Engineer: The target is a DinB family protein from Actinomycetes: MPLVEAELDRRHPDRPKFRPTTPDGFREAWDLNERLWEATVARARRLPPDRLHESVDGEWSFIQTLRHLAFATESESWVGRCILGDSSPWHPLSLPWDQMDPRPGVPHDRDARPSLDEALALRLEGMAMTRRMVGSLTDERLDSRTEPLMGPGWPDEGETFPVRECLLVVLNEEWWHRIFAERDLAALEERG

The starting minibinder is: MFFYSRAFKLIYLFTLKNYFPDTEEIYEFFSKNFGTDIDEFEELLDKVDKFEDVEELLDYLGI

In silico complex, binder last:
């Protein structure tokens, strides 16, 4: 992957900022991510609501993307369940990837069509949770592992992960999904 | 997860062809790790074979 990574960094000078190494670096990355996503959401709001449910080139719709970011990255998986040990029930609008093996209590209502505001309510709750977590992040915590996961869900019970890797996965998901969301929004804007 | 998107599968397949000349081995990896069926895999492979380098791949993807 080095050739692909180098070309992505050349095309996207902000990309290295999404691979921080220090607690302050993670706080700065999350601030940047929030600002960039706020702009992307503002762009999306200018489209007719039905357009936000359309796929471009086989990618998830904009709404599905928001639902997936809430599921896999922030409130319910890598931050909430893994780092914070949260055992709250999965939100029904959370969207795992299509090929995930079924898990008790994990929703998979791919065809749900929440409004933008409904999807954002879920998404922003998770983003706020992540902001609070990185806000208190220390070197010691960043270099630690999660406690073994308790109860059914995703990731699997008994797993542990480096906290650093959980956060890097979240930032990677945030970066990739926004890049493709922006490409897709441009395509949707060109069609009436 | 983004790693299950068509775009990532193209990027990853482009990379793997440099390490595994036998496309059956790559297919087995994709089937096991991404749930890709043979029809999808052959379509991805046909597309990837048209790119000469990573720049052409990323240009095609619009990123």
């Amino acid at each position: 992957m080095p050739l692909v990574e180098a070309e992505l960094d050349r095309r996207h000078p902000d990309r290295p900022k999404f691979r921080p190494t220090t607690p302050d670096g993670f706080r700065e990355a999350w601030d940047l991510n929030e600002r960039l996503w706020e702009a992307t959401v503002a762009r999306a709001r200018r489209l007719p609501p039905d357009r936000l449910h359309e796929s471009v080139d086989g990618e998830w719709s904009f709404i599905q993307t928001l639902r997936h970011l809430a599921f896999a990255t922030e409130s319910e998986s890598w931050v909430g369940r893994c780092i914070l040990g949260d055992s709250s029930p999965w939100h029904p609008l959370s969207l795992p990837w299509d090929q995930m093996d079924p898990r008790p209590g994990v929703p998979h209502d791919r065809d749900a069509r929440p409004s933008l505001d409904e999807a954002l309510a879920l998404r922003l709750e998770g983003m706020a949770m992540t902001r609070r977590m990185v806000g208190s992040l220390t070197d010691e915590r960043l270099d630690s592992r999660t406690e073994p996961l308790m109860g059914p869900g995703w990731p699997d019970e008994g797993e542990t992960f480096p906290v650093r890797e959980c956060l890097l996965v979240v930032l990677n998901e945030e970066w990739w999904h926004r890049i493709f969301a922006e490409r897709d929004l441009a395509a949707l804007e060109e069609r009436g | 997860m983004f790693f299950y998107s068509r775009a990532f599968k193209l990027i990853y397949l482009f990379t793997l062809k440099n390490y595994f000349p036998d496309t059956e081995e790559i297919y087995e990896f994709f089937s096991k790790n991404f749930g890709t069926d043979i029809d999808e895999f052959e379509e991805l492979l046909d597309k990837v074979d048209k790119f000469e380098d990573v720049e052409e791949l990323l240009d095609y993807l619009g990123i």

How does it sit?

Analyst: Its opening loop and first helix lie against target Trp97, Trp176 and Phe180. Its fourth helix runs along target Val4, Glu7, Leu8 and Arg11. Every structure and binding effect here is a model's presumably reasonable guess, not a measurement.

Engineer: The first round is L58E, replacing a fourth-helix leucine that touches target Glu7, Leu8 and Arg11. What happens?

Analyst: Predicted binding is weaker. Glutamate pairs with target Arg11 and hydrogen-bonds to His12, but the binder shifts. Those bonds apparently cannot replace leucine's nonpolar packing.

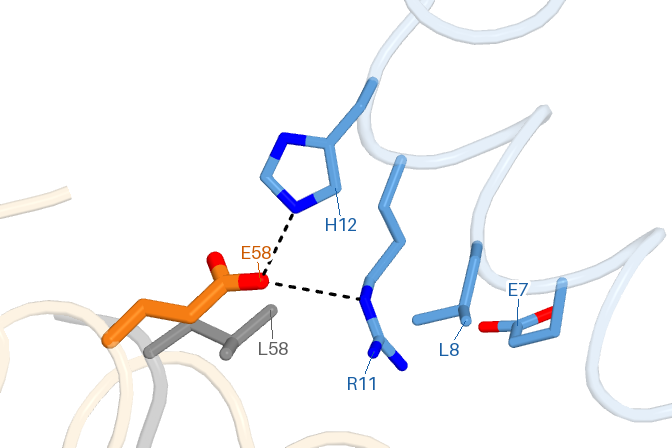
L58E, old side chain gray and new orange, with target Glu7, Leu8, Arg11 and His12 in blue. Dashes in these pictures mark polar contacts in a single prediction; the description keeps to bonds found in a majority of the models.

Engineer: And M1Q/F34K? Binder Met1 contacts target His68, Trp97, Trp154 and Glu173, while second-helix Phe34 grazes target Gln99.

Analyst: Predicted binding is about the same, so neither is kept. Glutamine only brushes target Glu173 and lysine finds no steady partner, suggesting methionine's contacts are dispensable.

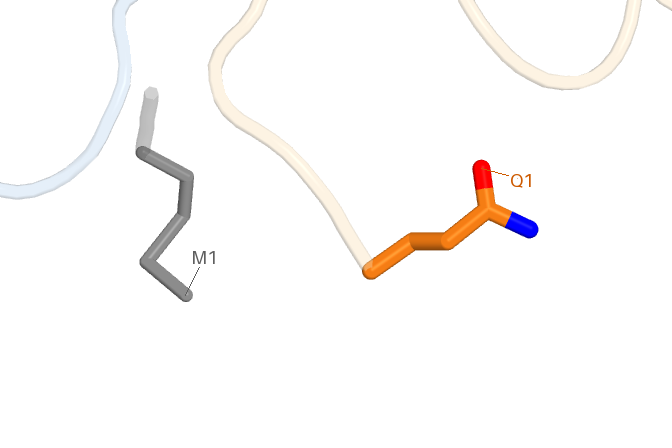
M1Q, with the old binder overlaid on the new pose.

Engineer: What about M1Y/F34R/L58E, at those same three sites?

Analyst: That weakens predicted binding, and no reliable placement emerges. L58E, unfavorable alone, probably contributes.

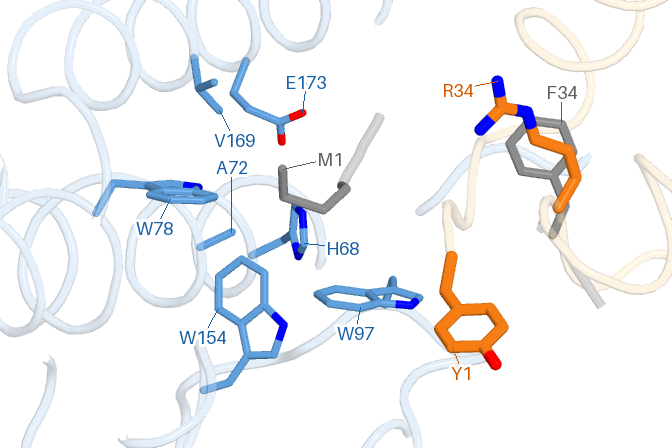
M1Y/F34R on the earlier pose, with target His68, Trp97, Trp154 and Glu173.

Engineer: F2Y/V54W? Binder Phe2 meets target Glu173, Trp176 and Phe180; fourth-helix Val54 touches target Val4 and Glu7.

Analyst: Predicted binding is far weaker. The binder's position is uncertain, so crowding by the larger side chains is only a guess.

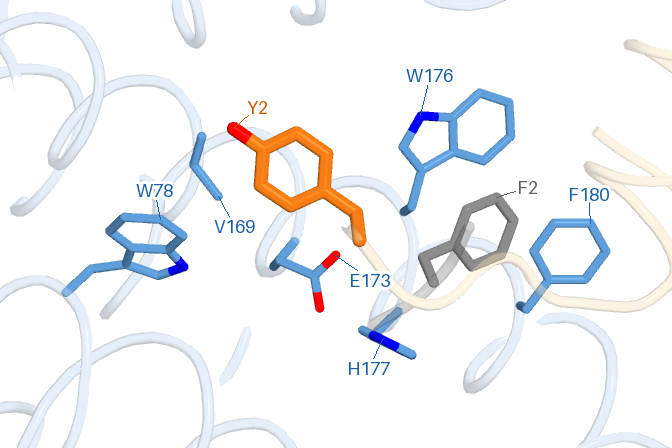
F2Y on the earlier pose, with target Glu173, Trp176 and Phe180.

Engineer: M1H/L61Y changes the methionine again, plus a leucine whose backbone-mediated hydrogen bond reaches target Arg183. The result?

Analyst: Weaker predicted binding, with no dependable structure to explain it.

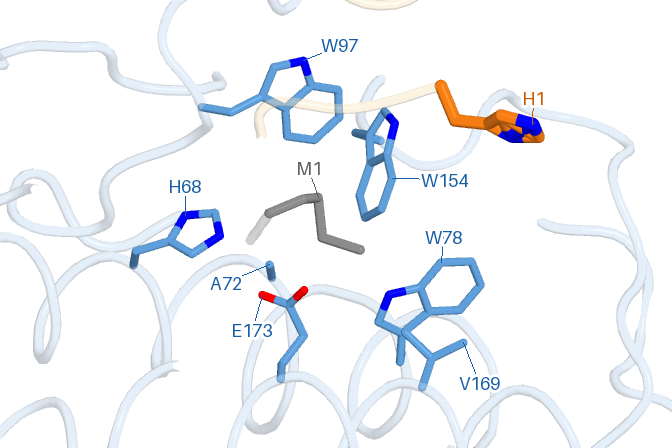
M1H on the earlier pose, with target His68, Trp97 and Trp154.

Engineer: How about F2Y/L58M/D59H? Besides two familiar sites, it alters binder Asp59, which forms a salt bridge with target Arg11.

Analyst: Predicted binding weakens sharply, and the binder has no clear placement. Removing the negative charge beside that arginine may contribute.

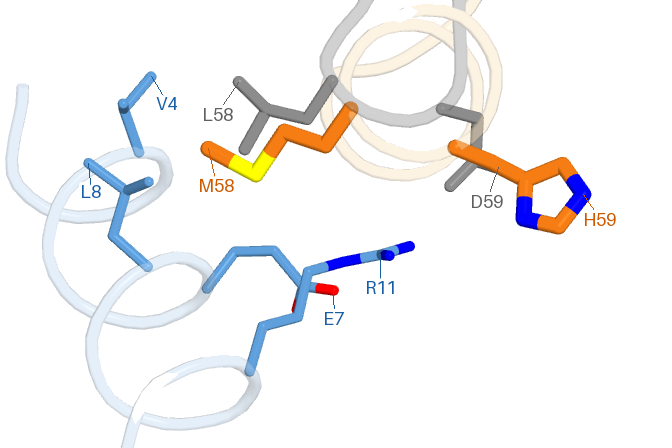
L58M/D59H with target Val4, Glu7, Leu8 and Arg11.

Engineer: M1Y/I63K? The binder's terminal Ile63 rests on target Trp176, Ile179 and Phe180, with a backbone hydrogen bond to His12.

Analyst: Binding is predicted to be much weaker, with no trustworthy pose. A charge would plausibly suit that nonpolar patch poorly, though the tyrosine could also matter.

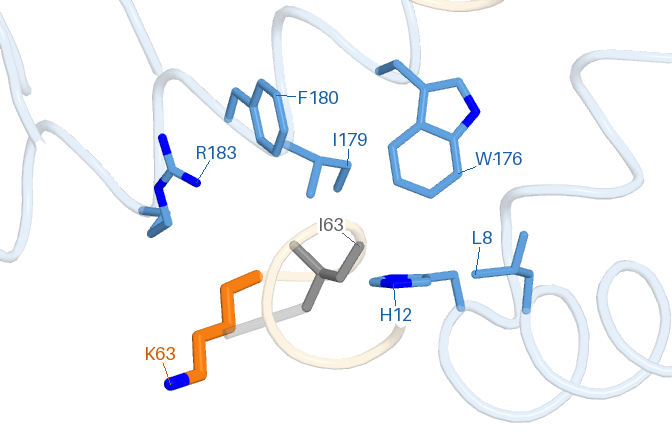
I63K with target His12, Trp176, Ile179 and Phe180.

Engineer: What of F3I/S5K/F8Y? In the binder's loop, Phe3 grazes target Asn172 and Glu173, and Ser5 grazes target Glu59. First-helix Phe8 has no steady partner.

Analyst: Predicted binding is stronger, and this becomes the working design. Isoleucine meets target Trp176, tyrosine covers Trp176 and Phe180, and lysine lies against Phe180 while forming salt bridges with Glu59 and Asp184. Covering aromatic rings and pairing charges probably both help, though no change is isolated.

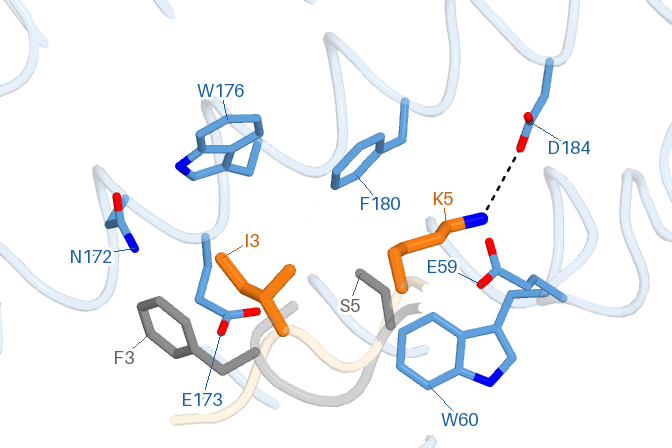
F3I/S5K with target Glu59, Trp176, Phe180 and Asp184.

Engineer: And N18Q, at a first-helix asparagine with no lasting target contact?

Analyst: It strengthens predicted binding and joins the working design. Glutamine hydrogen-bonds to the backbone of target Pro2 and Val4 and touches Leu3. Its extra carbon likely brings the amide within reach.

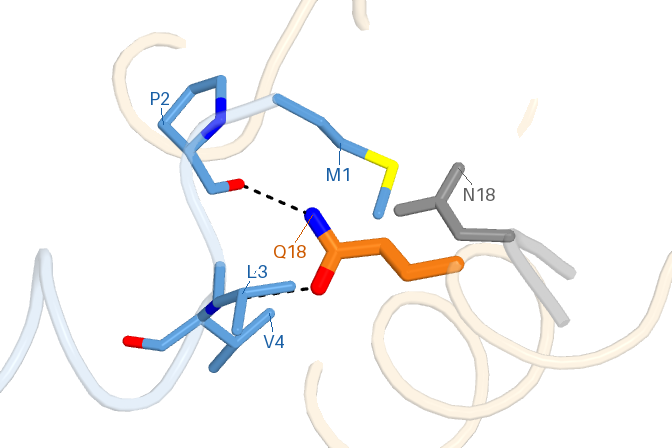
N18Q with target Pro2, Leu3 and Val4.

Engineer: Y19I/E55R? Binder Tyr19 brushes target Leu3. Binder Glu55 sits against the target's like-charged Glu7, pairs with Arg10 and has a backbone hydrogen bond with Arg11.

Analyst: Predicted binding comes out weaker. Isoleucine makes no steady contact, the salt bridge disappears, and binder Gln18 loses its hydrogen bonds. Those losses may outweigh any relief of repulsion.

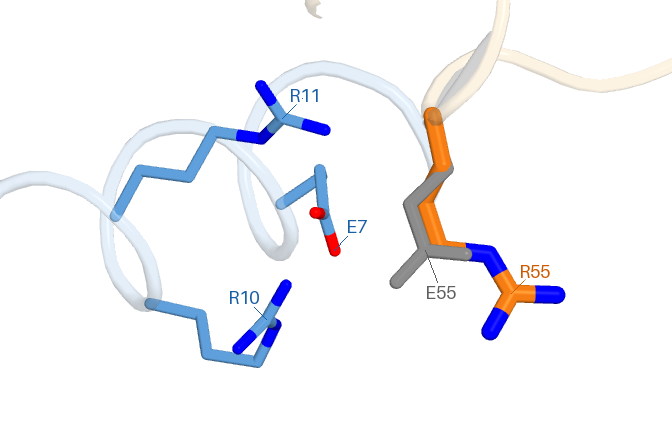
E55R with target Glu7, Arg10 and Arg11.

Engineer: I11V/F14H/E55D shortens that glutamate and changes first-helix Ile11, on target Trp176, and Phe14, on target Val4. How does it fare?

Analyst: Far weaker, in predicted binding. The replacements keep similar packing, and aspartate pairs with target Arg11 instead. Binder Gln18 again loses its backbone bonds, but the contacts hardly explain so large a drop.

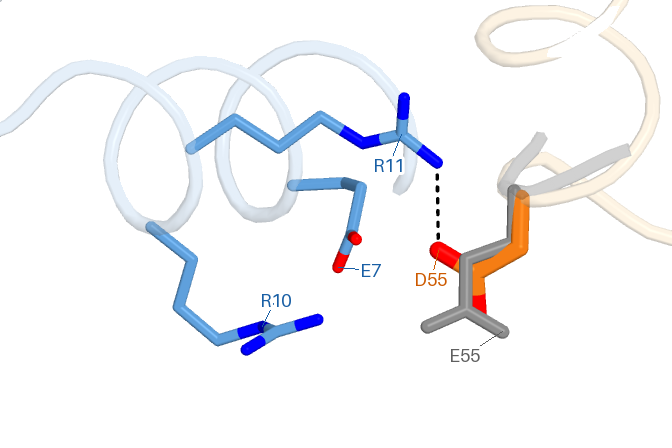
E55D with target Glu7, Arg10 and Arg11.

Engineer: F14K/V54P? That phenylalanine touches target Val4, and the valine now touches target Pro2, Val4 and Glu7.

Analyst: The pair gives stronger predicted binding and enters the working design. Lysine still meets target Val4, while proline lies against Pro2, Leu3 and Val4. The compact ring may suit that nonpolar stretch, though either change could be responsible.

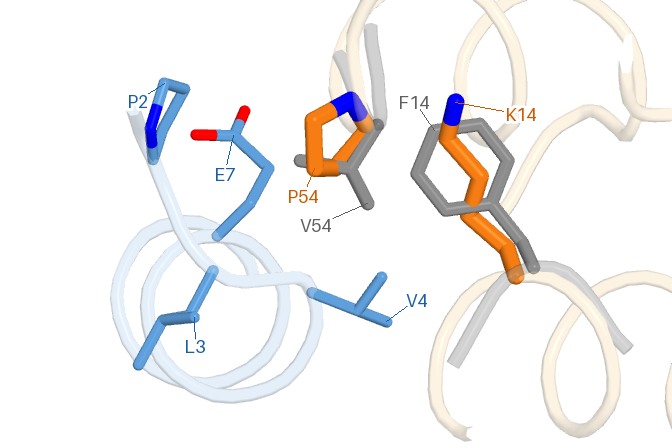
F14K/V54P with target Pro2, Leu3, Val4 and Glu7.

Engineer: What does P54H do to that proline's site?

Analyst: Predicted binding weakens. Histidine touches target Leu3, Val4 and Glu7, the pose shifts, and binder Met1 leaves target Trp97 and Trp154. A larger, polar ring seems to fit less well.

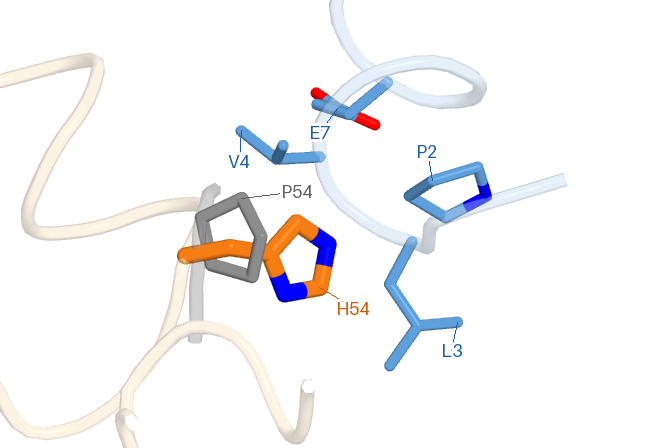
P54H with target Pro2, Leu3, Val4 and Glu7.

Engineer: Y8E/Q18F? Binder Tyr8 covers target Trp176 and Phe180; binder Gln18 now hydrogen-bonds to target Glu5 and the Val4 backbone.

Analyst: Predicted binding is much weaker. Glutamate keeps target Trp176 but leaves Phe180 and approaches negative Glu173. Phenylalanine touches target Leu3 but cannot replace the amide's bonds. Repulsion and lost bonding may both count.

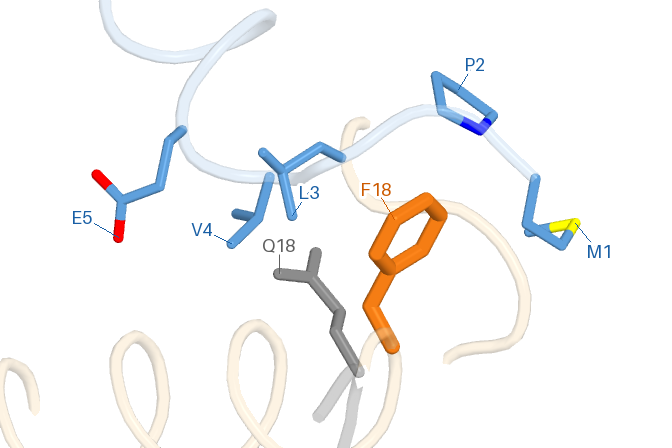
Q18F with target Leu3, Val4 and Glu5.

Engineer: And F2Y/P54Y? Binder Phe2 now only skims target Glu173, and the proline sits on target Pro2, Leu3 and Val4.

Analyst: This round greatly weakens predicted binding. The binder sits differently, its Tyr2 without a steady partner and its Tyr54 on target Leu3, Val4 and Glu7. Bulk at position 54 is again a suspect.

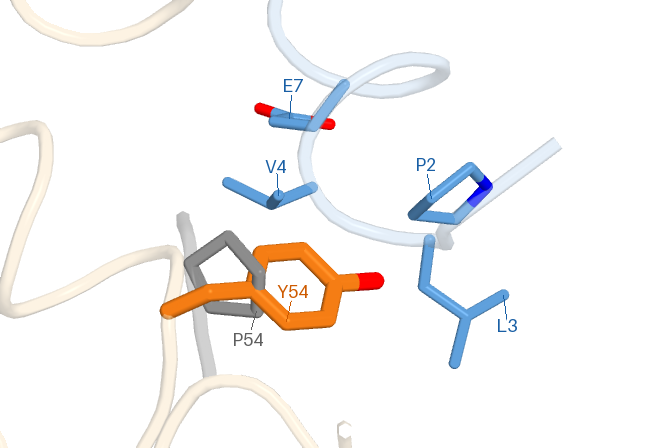
P54Y with target Pro2, Leu3, Val4 and Glu7.

Engineer: M1L/K5M/E55L? The methionine touches target Trp97, Trp154 and Glu173, the lysine pairs with target Glu59, and the glutamate neighbors target Glu7 and Arg11.

Analyst: Much weaker binding is predicted. Binder Leu1 merely grazes target Asn172, and binder Leu55 meets target Leu3 and Glu7. The new methionine contacts target Glu59, His177 and Phe180 but forms no salt bridge, possibly part of the cost.

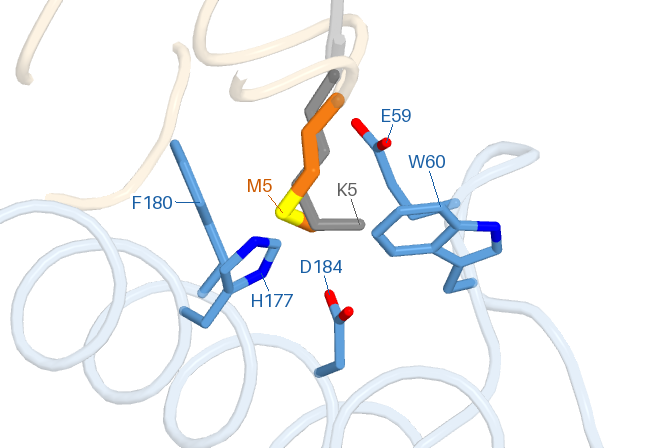
K5M with target Glu59, His177, Phe180 and Asp184.

Engineer: What about I11K, where isoleucine rests on target Trp176?

Analyst: Predicted binding becomes far weaker, with no reliable placement. Burying a charge in that nonpolar neighborhood is the likely penalty.

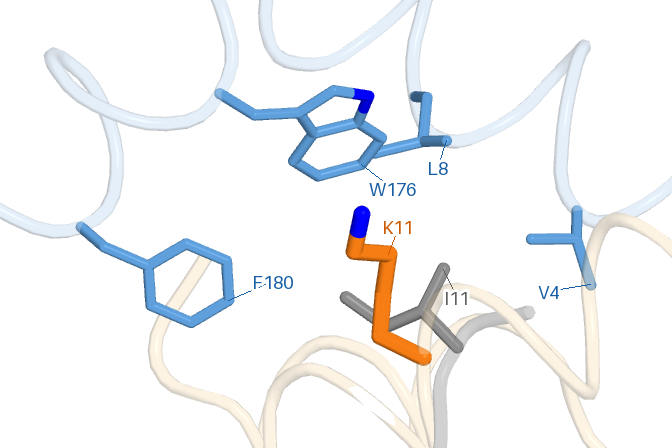
I11K with target Val4, Leu8, Trp176 and Phe180.

Engineer: Which design is best overall?

Analyst: The one carrying F3I/S5K/F8Y/F14K/N18Q/V54P, with far stronger predicted binding than the start: MFIYKRAYKLIYLKTLKQYFPDTEEIYEFFSKNFGTDIDEFEELLDKVDKFEDPEELLDYLGI

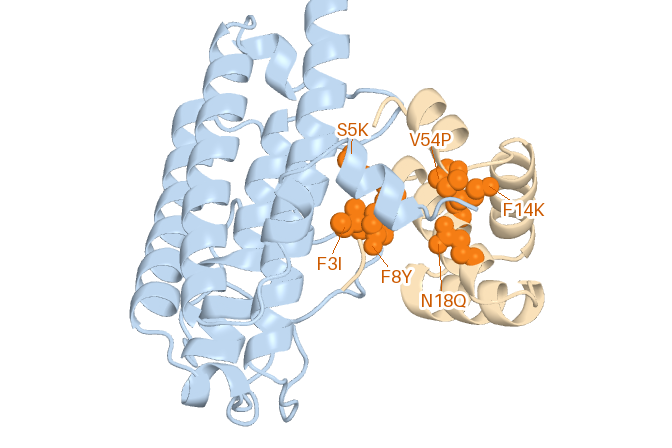
The final complex, target pale blue and binder pale orange, with changed side chains as orange spheres.

Engineer: So what does this target want?

Analyst: The predictions favor nonpolar or aromatic cover for target Trp176 and Phe180, supplied by binder Ile3, Tyr8, Ile11 and Ile63. They favor opposite charges alongside: binder Lys5 with target Glu59, and binder Asp59 with target Arg11. Along the target's opening stretch, they favor binder Gln18 for hydrogen bonds, Leu58 for packing and something compact, such as proline, at 54.

Single changes argue against lysine at binder position 11, glutamate at 58 and histidine at 54. Combined changes suggest, less firmly, avoiding tyrosine at 2, large aromatics at 54, charge at 8 or 63, and the loss of either salt bridge.